The target is oligoribonuclease from Saccharomycetales: MEPPLVWIDCEMTGLDQKNDVIIEICCLITNGSLKVLDKTGYESVVHCSKSKLDAMSPWCVKHHGASGLTKRCLESPKTMKQVETELLEYLKRHVRPKKGIVAGNCIHQDKIFLAKDMPRVHAYLHFRIIDVSSIKEVMKRHNPKMVKRMPYKQNKHTARSDIEESIGELKWYYKNYLRR

The starting nanobody, numbered sequentially like the target: QVQLVESGGGLVQAGGSLRLSCAASGRTVRDYSIGWFRQAQGKEREFVATIGWGGGDTYYTNSVKGRFTISRDDATNTVYLQMNSLKPEDTAIYYCAAIDKVKRSWLEYPWVYQYWGQGTQVTVSS

Predicted starting complex, target first:
Amino acid sequence: MEPPLVWIDCEMTGLDQKNDVIIEICCLITNGSLKVLDKTGYESVVHCSKSKLDAMSPWCVKHHGASGLTKRCLESPKTMKQVETELLEYLKRHVRPKKGIVAGNCIHQDKIFLAKDMPRVHAYLHFRIIDVSSIKEVMKRHNPKMVKRMPYKQNKHTARSDIEESIGELKWYYKNYLRR
Amino acid sequence: QVQLVESGGGLVQAGGSLRLSCAASGRTVRDYSIGWFRQAQGKEREFVATIGWGGGDTYYTNSVKGRFTISRDDATNTVYLQMNSLKPEDTAIYYCAAIDKVKRSWLEYPWVYQYWGQGTQVTVSS
Repeated sequence: MEPPLVWIDCEMTGLDQKNDVIIEICCLITNGSLKVLDKTGYESVVHCSKSKLDAMSPWCVKHHGASGLTKRCLESPKTMKQVETELLEYLKRHVRPKKGIVAGNCIHQDKIFLAKDMPRVHAYLHFRIIDVSSIKEVMKRHNPKMVKRMPYKQNKHTARSDIEESIGELKWYYKNYLRR
Repeated sequence: QVQLVESGGGLVQAGGSLRLSCAASGRTVRDYSIGWFRQAQGKEREFVATIGWGGGDTYYTNSVKGRFTISRDDATNTVYLQMNSLKPEDTAIYYCAAIDKVKRSWLEYPWVYQYWGQGTQVTVSS
């Protein structure tokens, strides 16, 4: 029986690996059949100072302001280390050390920031990934007609909804593209 | 699998206007985030404006905000960049680019976009 999948989605102040930081994280865990094993999951917002939030690109200032994430970051009482510890304890309750395969869309970007900002979480997970976008890139090349059959889904633009959509996309590939 | 062709570039006097078109084929523009980027001679490609996947959310770099407008016409499968009050500093090759669903906070980065047009020259004389 394969280990559980650890679905992660992060929001950052930007994509500068040196200077930007995680400000929101959500985690859901599924088995290999993509059943969510704990519906609550883990999600949290990391405190970020007004000066750092104001220094984001104009794009990020507008986007995170409109979503309400900026306000939540200012109001959060939790440091990066506190969020890392909480997420690590959540993972320990659901997966064995080094066995959880991190999964998501373009998950390599999220993993770069996990390694920097939450190194204990990064170290707890297996080094392999499941990147749902990679399967899409294979399908675009291998069976391009099938791309038109992919369902459209409205996205509420939250980390949790992004994870749920990614799980749904992989389920669609299981049923339609990756035959048993 | 989307193909993009820019048009509408040219020579214009400062203070003038141009409308760039990005005609898409192979897939509907509604399925993509579409961005405009520009590259002046000797400089790196920079973000100008984007319209997000699935909706009308639009974003602009500060130097063009209030002067440029990005819009989408699903019936003609075309994205437009209306450029008003043009300045010599706007002189560049303008590129249209597309990526399917990615995080909206990533859309200002040119290396995120997978499909690119060949570009159209805009020259603004003083």

All structures and binding effects here are computed, and only experiments could confirm them.

## Positions 27, 102 and 115

What does R27->N/V102->A/Y115->G do to the starting nanobody?

Result: Predicted binding is reduced. N27 in CDR1 rests against target K148, but in CDR3, A102 loses a faint contact and G115 cannot make the tyrosine's hydrogen bond to target K140. Binder Q114 also lets go of K140, so weaker anchoring there may be the cost.

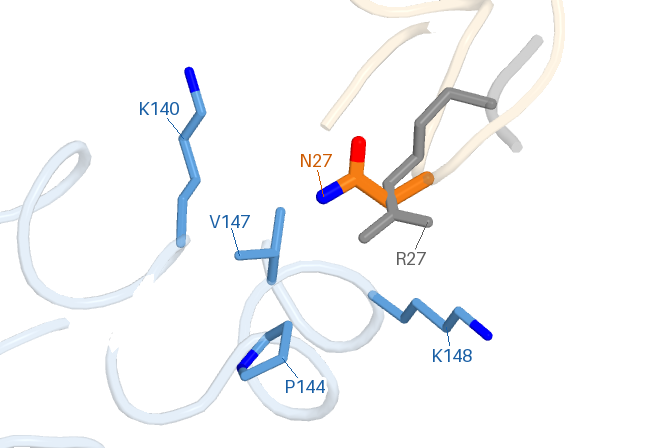
R27->N near target V147 and K148, with the old side chain gray, the new one orange and target residues blue. The close-ups each come from a single predicted structure, whose polar contacts are dashed; the text counts only contacts that most of the models share.

## Positions 59, 107 and 115

How does Y59->M/L107->I/Y115->W fare?

Result: This is a much poorer predicted binder, with no reliable placement on the target. Binder Y59 in CDR2 and L107 in CDR3 originally lie against target W59, while Y115 bonds to target K140. Disturbing either patch could be responsible.

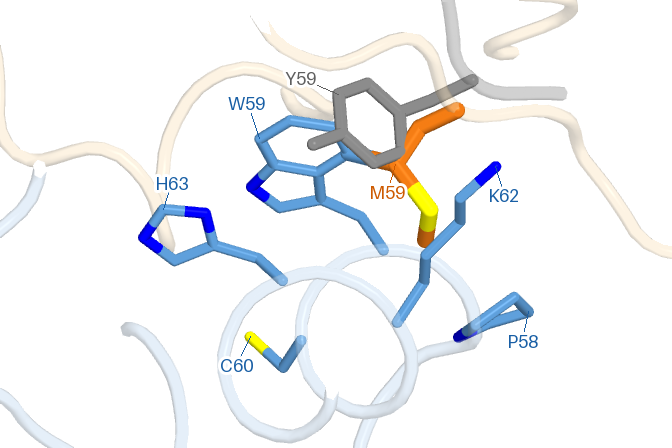
Y59->M beside target P58, W59 and K62.

## Positions 100 and 101

What follows from D100->Q/K101->N in CDR3?

Result: Predicted binding is greatly reduced, and the binding mode becomes uncertain. In the starting design, D100 forms salt bridges with target K136 and K140, and K101 with target E165. Neutral amides cannot reproduce that charge pairing, a likely reason.

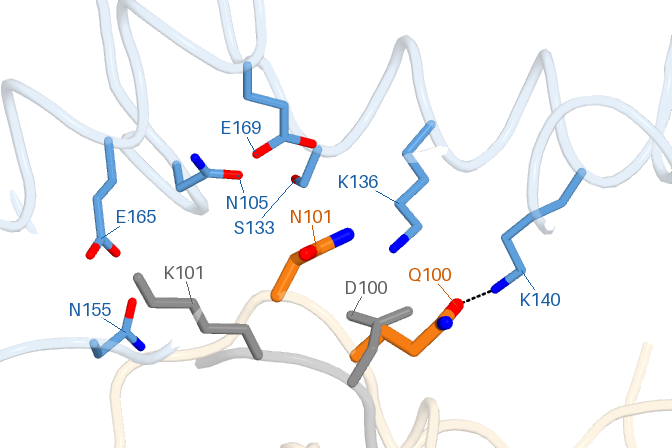
D100->Q/K101->N near target K136, K140 and E165.

## Positions 101 and 111

How does K101->P/W111->R, also in CDR3, compare?

Result: Predicted binding is essentially unchanged, so the starting nanobody remains the working design. P101 trades the salt bridge to target E165 for contact with target K153. R111 replaces tryptophan's packing against target L15 and Q109 with a hydrogen bond to the L15 backbone. The changes may offset each other, or each may matter little.

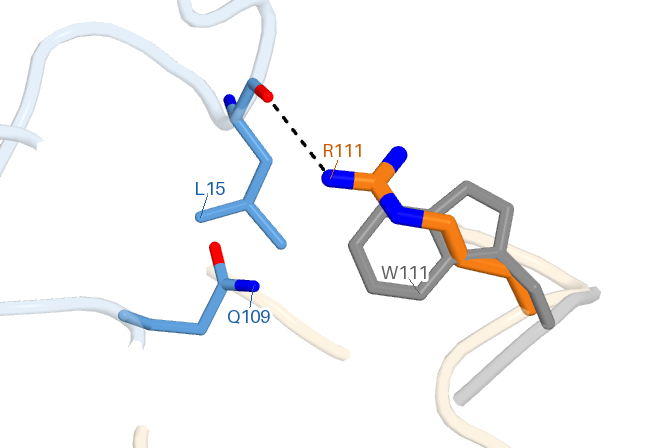
W111->R beside target L15 and Q109.

## Positions 105 and 109

What happens with S105->D/Y109->I in CDR3?

Result: The mutant is a poorer predicted binder. Where serine only grazed the target, D105 puts a negative charge near target E11, which probably repels it. I109 still touches target L15 but loses tyrosine's hydrogen bond to that backbone.

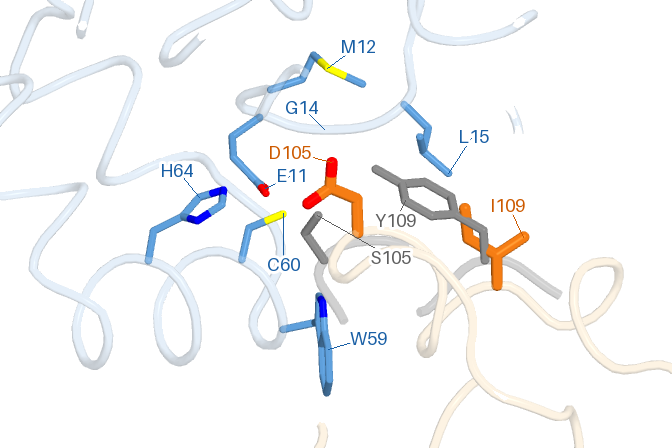
S105->D/Y109->I near target E11 and L15.

## Positions 111 and 114

What is the effect of W111->R/Q114->E?

Result: Predicted binding is reduced. R111 again bonds to the backbone of target L15. E114 gives up glutamine's hydrogen bonds to target E137 and K140 and brings a like charge toward E137, while binder Y115 also loses K140. Since R111 appeared earlier without a net penalty, E114 is the likelier cause.

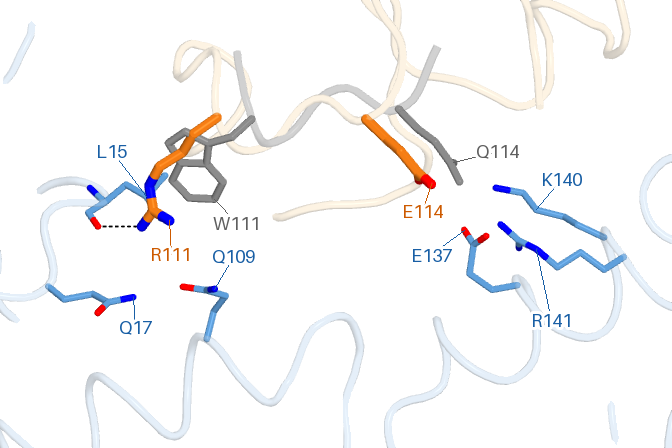
W111->R/Q114->E near target L15, E137 and K140.

## Positions 31 and 100

How does the nanobody respond to D31->I/D100->W?

Result: It becomes a poorer predicted binder. Position 31 in CDR1 only brushes the target before and after. W100 spreads over target K136, K140, V147 and M150, but this nonpolar contact apparently does not repay the loss of aspartate's salt bridges.

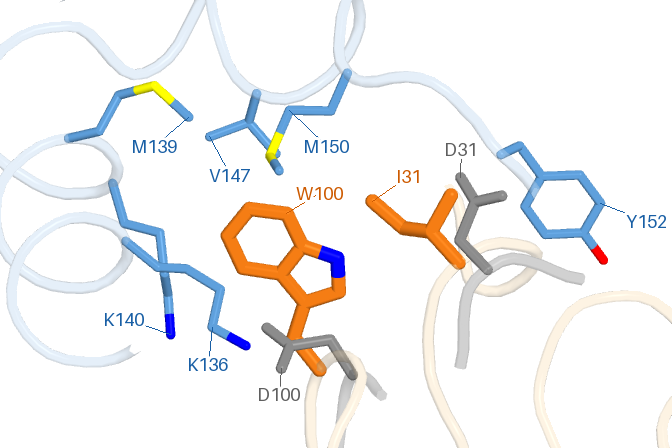
D31->I/D100->W among target K136, K140, V147 and Y152.

## Positions 50, 108 and 109

What comes of T50->L/E108->L/Y109->S?

Result: Predicted binding is reduced. L50 in CDR2 and L108 in CDR3 keep contact with target W59, but glutamate's hydrogen bond to target S57 disappears. Small S109 scarcely reaches target L15 and drops the bond to its backbone. These losses seem to outweigh a new salt bridge from binder K101 to target D162.

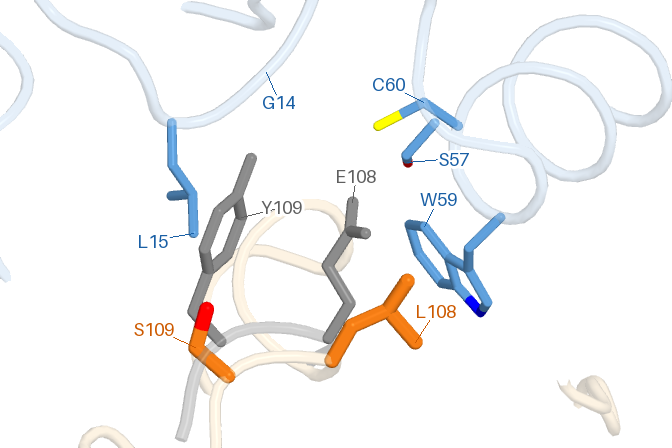
E108->L/Y109->S near target L15, S57 and W59.

## Positions 100 and 107

Where does D100->T/L107->I lead?

Result: The mutant is a far poorer predicted binder, and its pose cannot be trusted. Threonine lacks the charge that paired D100 with target K136 and K140, and isoleucine changes the shape that lay against target W59. Every mutant so far that removes the acid at 100 has fared worse, though always alongside another mutation.

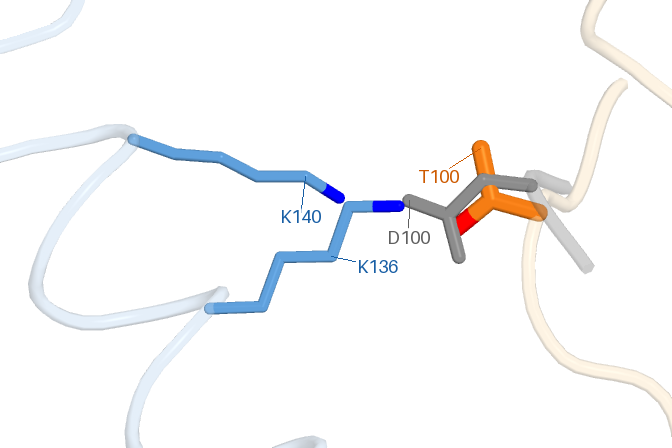
D100->T laid onto the earlier design's pose, beside target K136 and K140.

## Positions 52 and 105

What does G52->V/S105->Y change?

Result: Predicted binding is improved, and this becomes the working design. V52 in CDR2, like the glycine, makes no stable contact here. Y105 reaches much further than serine, nestling against target C60, H63 and H64 and hydrogen bonding to target E11 and the M12 backbone. Binder K103 also swaps target D110 for E11 as a salt bridge partner. Filling this pocket probably drives the gain, although the mutations are not tested separately.

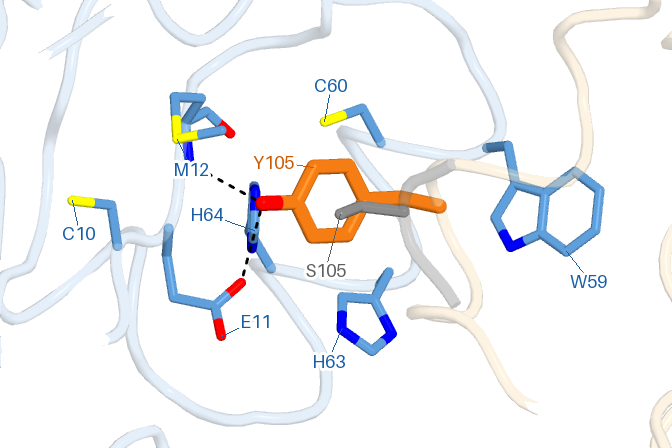
S105->Y among target E11, M12, C60, H63 and H64.

## Positions 105 and 114

How does Y105->V/Q114->Y compare with the new working design?

Result: It is a poorer predicted binder. V105 touches target W59, C60 and H63 but has no hydroxyl to bond with target E11 or M12. Y114 merely skims target R141, abandoning glutamine's bonds to E137 and K140. Either polar loss could account for the decline.

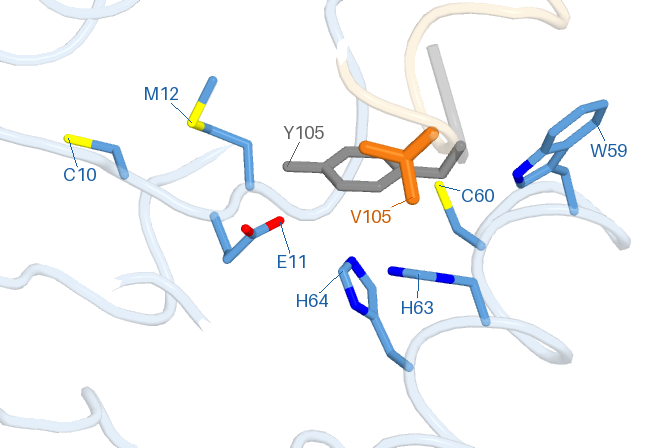
Y105->V near target E11, W59, C60 and H63.

## Positions 30 and 106

What does R30->K/W106->S do?

Result: Predicted binding is reduced. Position 30 in CDR1 has no lasting contact either way. W106 in CDR3 spans target L15, C106 and Q109, whereas serine reaches only L15. Binder K103 and Y105 also lose their hold on target E11, suggesting that the large ring helps seat the loop.

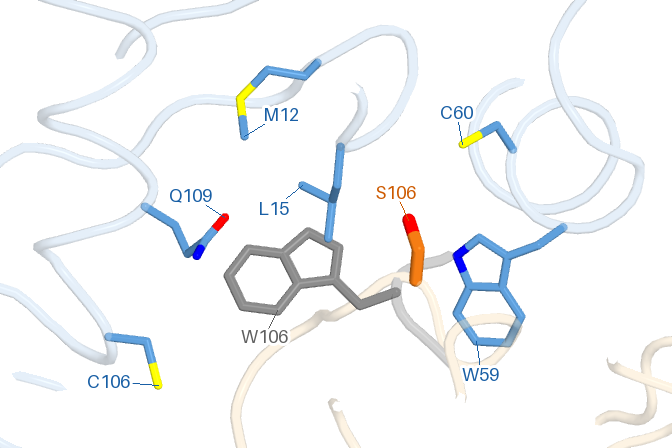
W106->S beside target L15, C106 and Q109.

## Positions 50 and 111

What happens with T50->P/W111->R?

Result: This is a better predicted binder, and both mutations join the working design. P50 touches target W59 as threonine did, and R111 exchanges packing against target L15 for a backbone hydrogen bond. Binder Y105 gains contact with target E11 and G14, while L107 leaves target W59. A subtle reseating of CDR3 may help, but R111 brought no net gain in earlier combinations, so credit is uncertain.

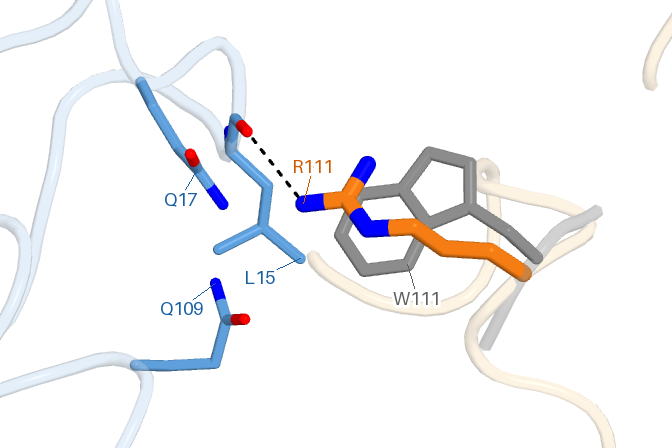
W111->R near target L15, Q17 and Q109.

## Positions 57, 100 and 104

How does D57->E/D100->E/R104->P fare?

Result: Predicted binding is improved, and all three mutations carry forward. E57 in CDR2 reaches target W59, which aspartate did not. E100 preserves the salt bridges to target K136 and K140 and adds packing against K136, though it sits near the like charge of target E137. P104 gives up target H157 but keeps H63 and the backbone bond to W59, and now also leans on W59. Proline may stiffen the loop usefully, but the contributions cannot be separated.

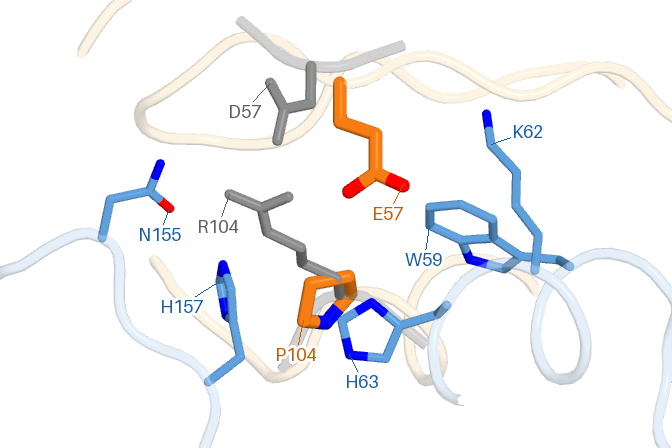
D57->E/R104->P around target W59, H63 and H157.

## Positions 105, 106 and 114

What follows from Y105->N/W106->V/Q114->R?

Result: Predicted binding is sharply reduced, and no dependable pose emerges. The mutant shrinks the rings that filled the space by target H63 and covered target L15. It also puts a positive charge where glutamine bonded to target E137 and K140. Losing these supports together plausibly unseats CDR3.

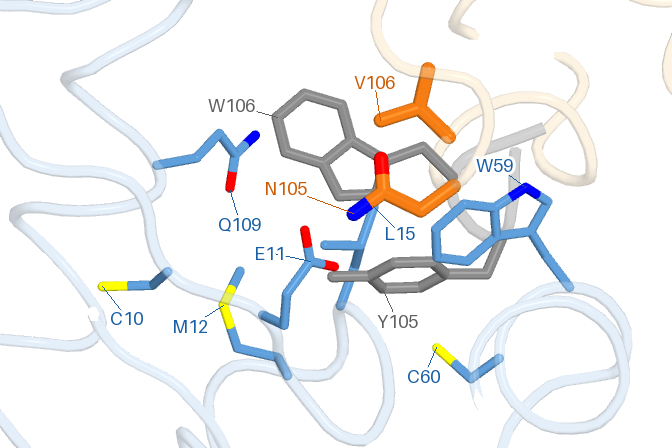
Y105->N/W106->V near target E11, M12, L15 and Q109.

## Positions 104 and 105

What is the effect of P104->F/Y105->R?

Result: The mutant is a much poorer predicted binder, and its pose shifts. F104 contacts target W59, H63 and H157 but loses proline's backbone bond to W59. R105 forms a salt bridge with target E11 and bonds to the C10 backbone, yet surrenders tyrosine's contacts with target M12, C60, H63 and H64. Fit here seems to matter more than an added charge pair.

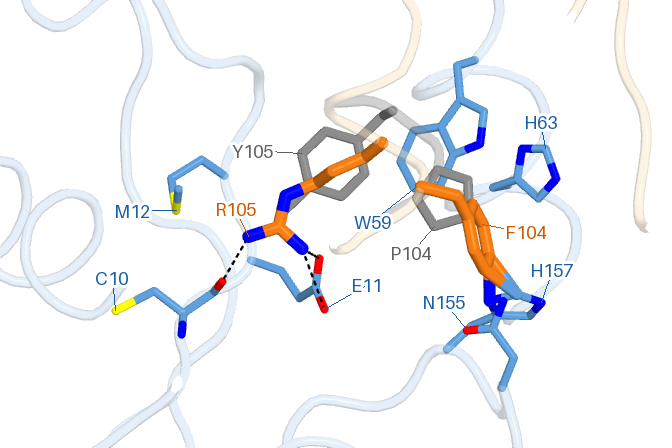
P104->F/Y105->R among target C10, E11, W59, H63 and H157.

## What this target wants

The best design carries T50->P/G52->V/D57->E/D100->E/R104->P/S105->Y/W111->R. It is a far better predicted binder than the start, with a confidently modelled interface.

Its sequence: QVQLVESGGGLVQAGGSLRLSCAASGRTVRDYSIGWFRQAQGKEREFVAPIVWGGGETYYTNSVKGRFTISRDDATNTVYLQMNSLKPEDTAIYYCAAIEKVKPYWLEYPRVYQYWGQGTQVTVSS

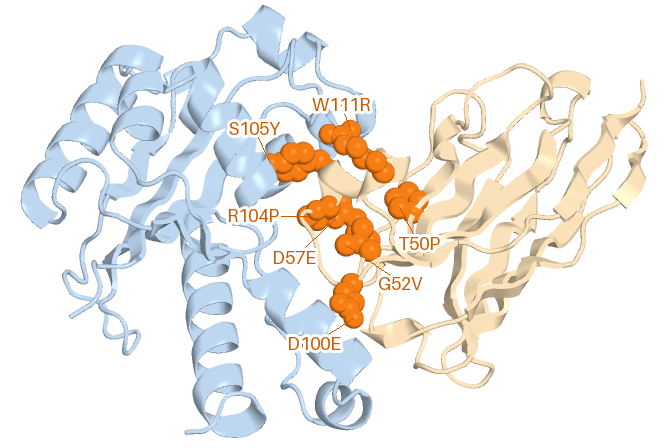
The final complex, with the target pale blue, the binder pale orange and side chains that differ from the start as orange spheres.

The predictions favor a CDR3 that combines matched charges with well-fitted rings. On the binder, they favor an acid at 100 for target K136 and K140, tyrosine at 105 for the pocket around target E11, M12, C60, H63 and H64, and tryptophan at 106 over target L15, C106 and Q109. Binder K103, never varied, pairs with target D9, E11 and D162.

Around this core, the models favor keeping the hydrogen bonds from binder Y109 and R111 to the target L15 backbone, and from Q114 and Y115 to target K140. Binder V52, E57, Y59, P104 and E108 surround target W59.

The predictions discourage neutralizing binder position 100, shrinking the rings at 105, 106 or 109, placing either charge at 105, and replacing Q114. Because every mutant combines mutations, these preferences for individual positions remain inferences.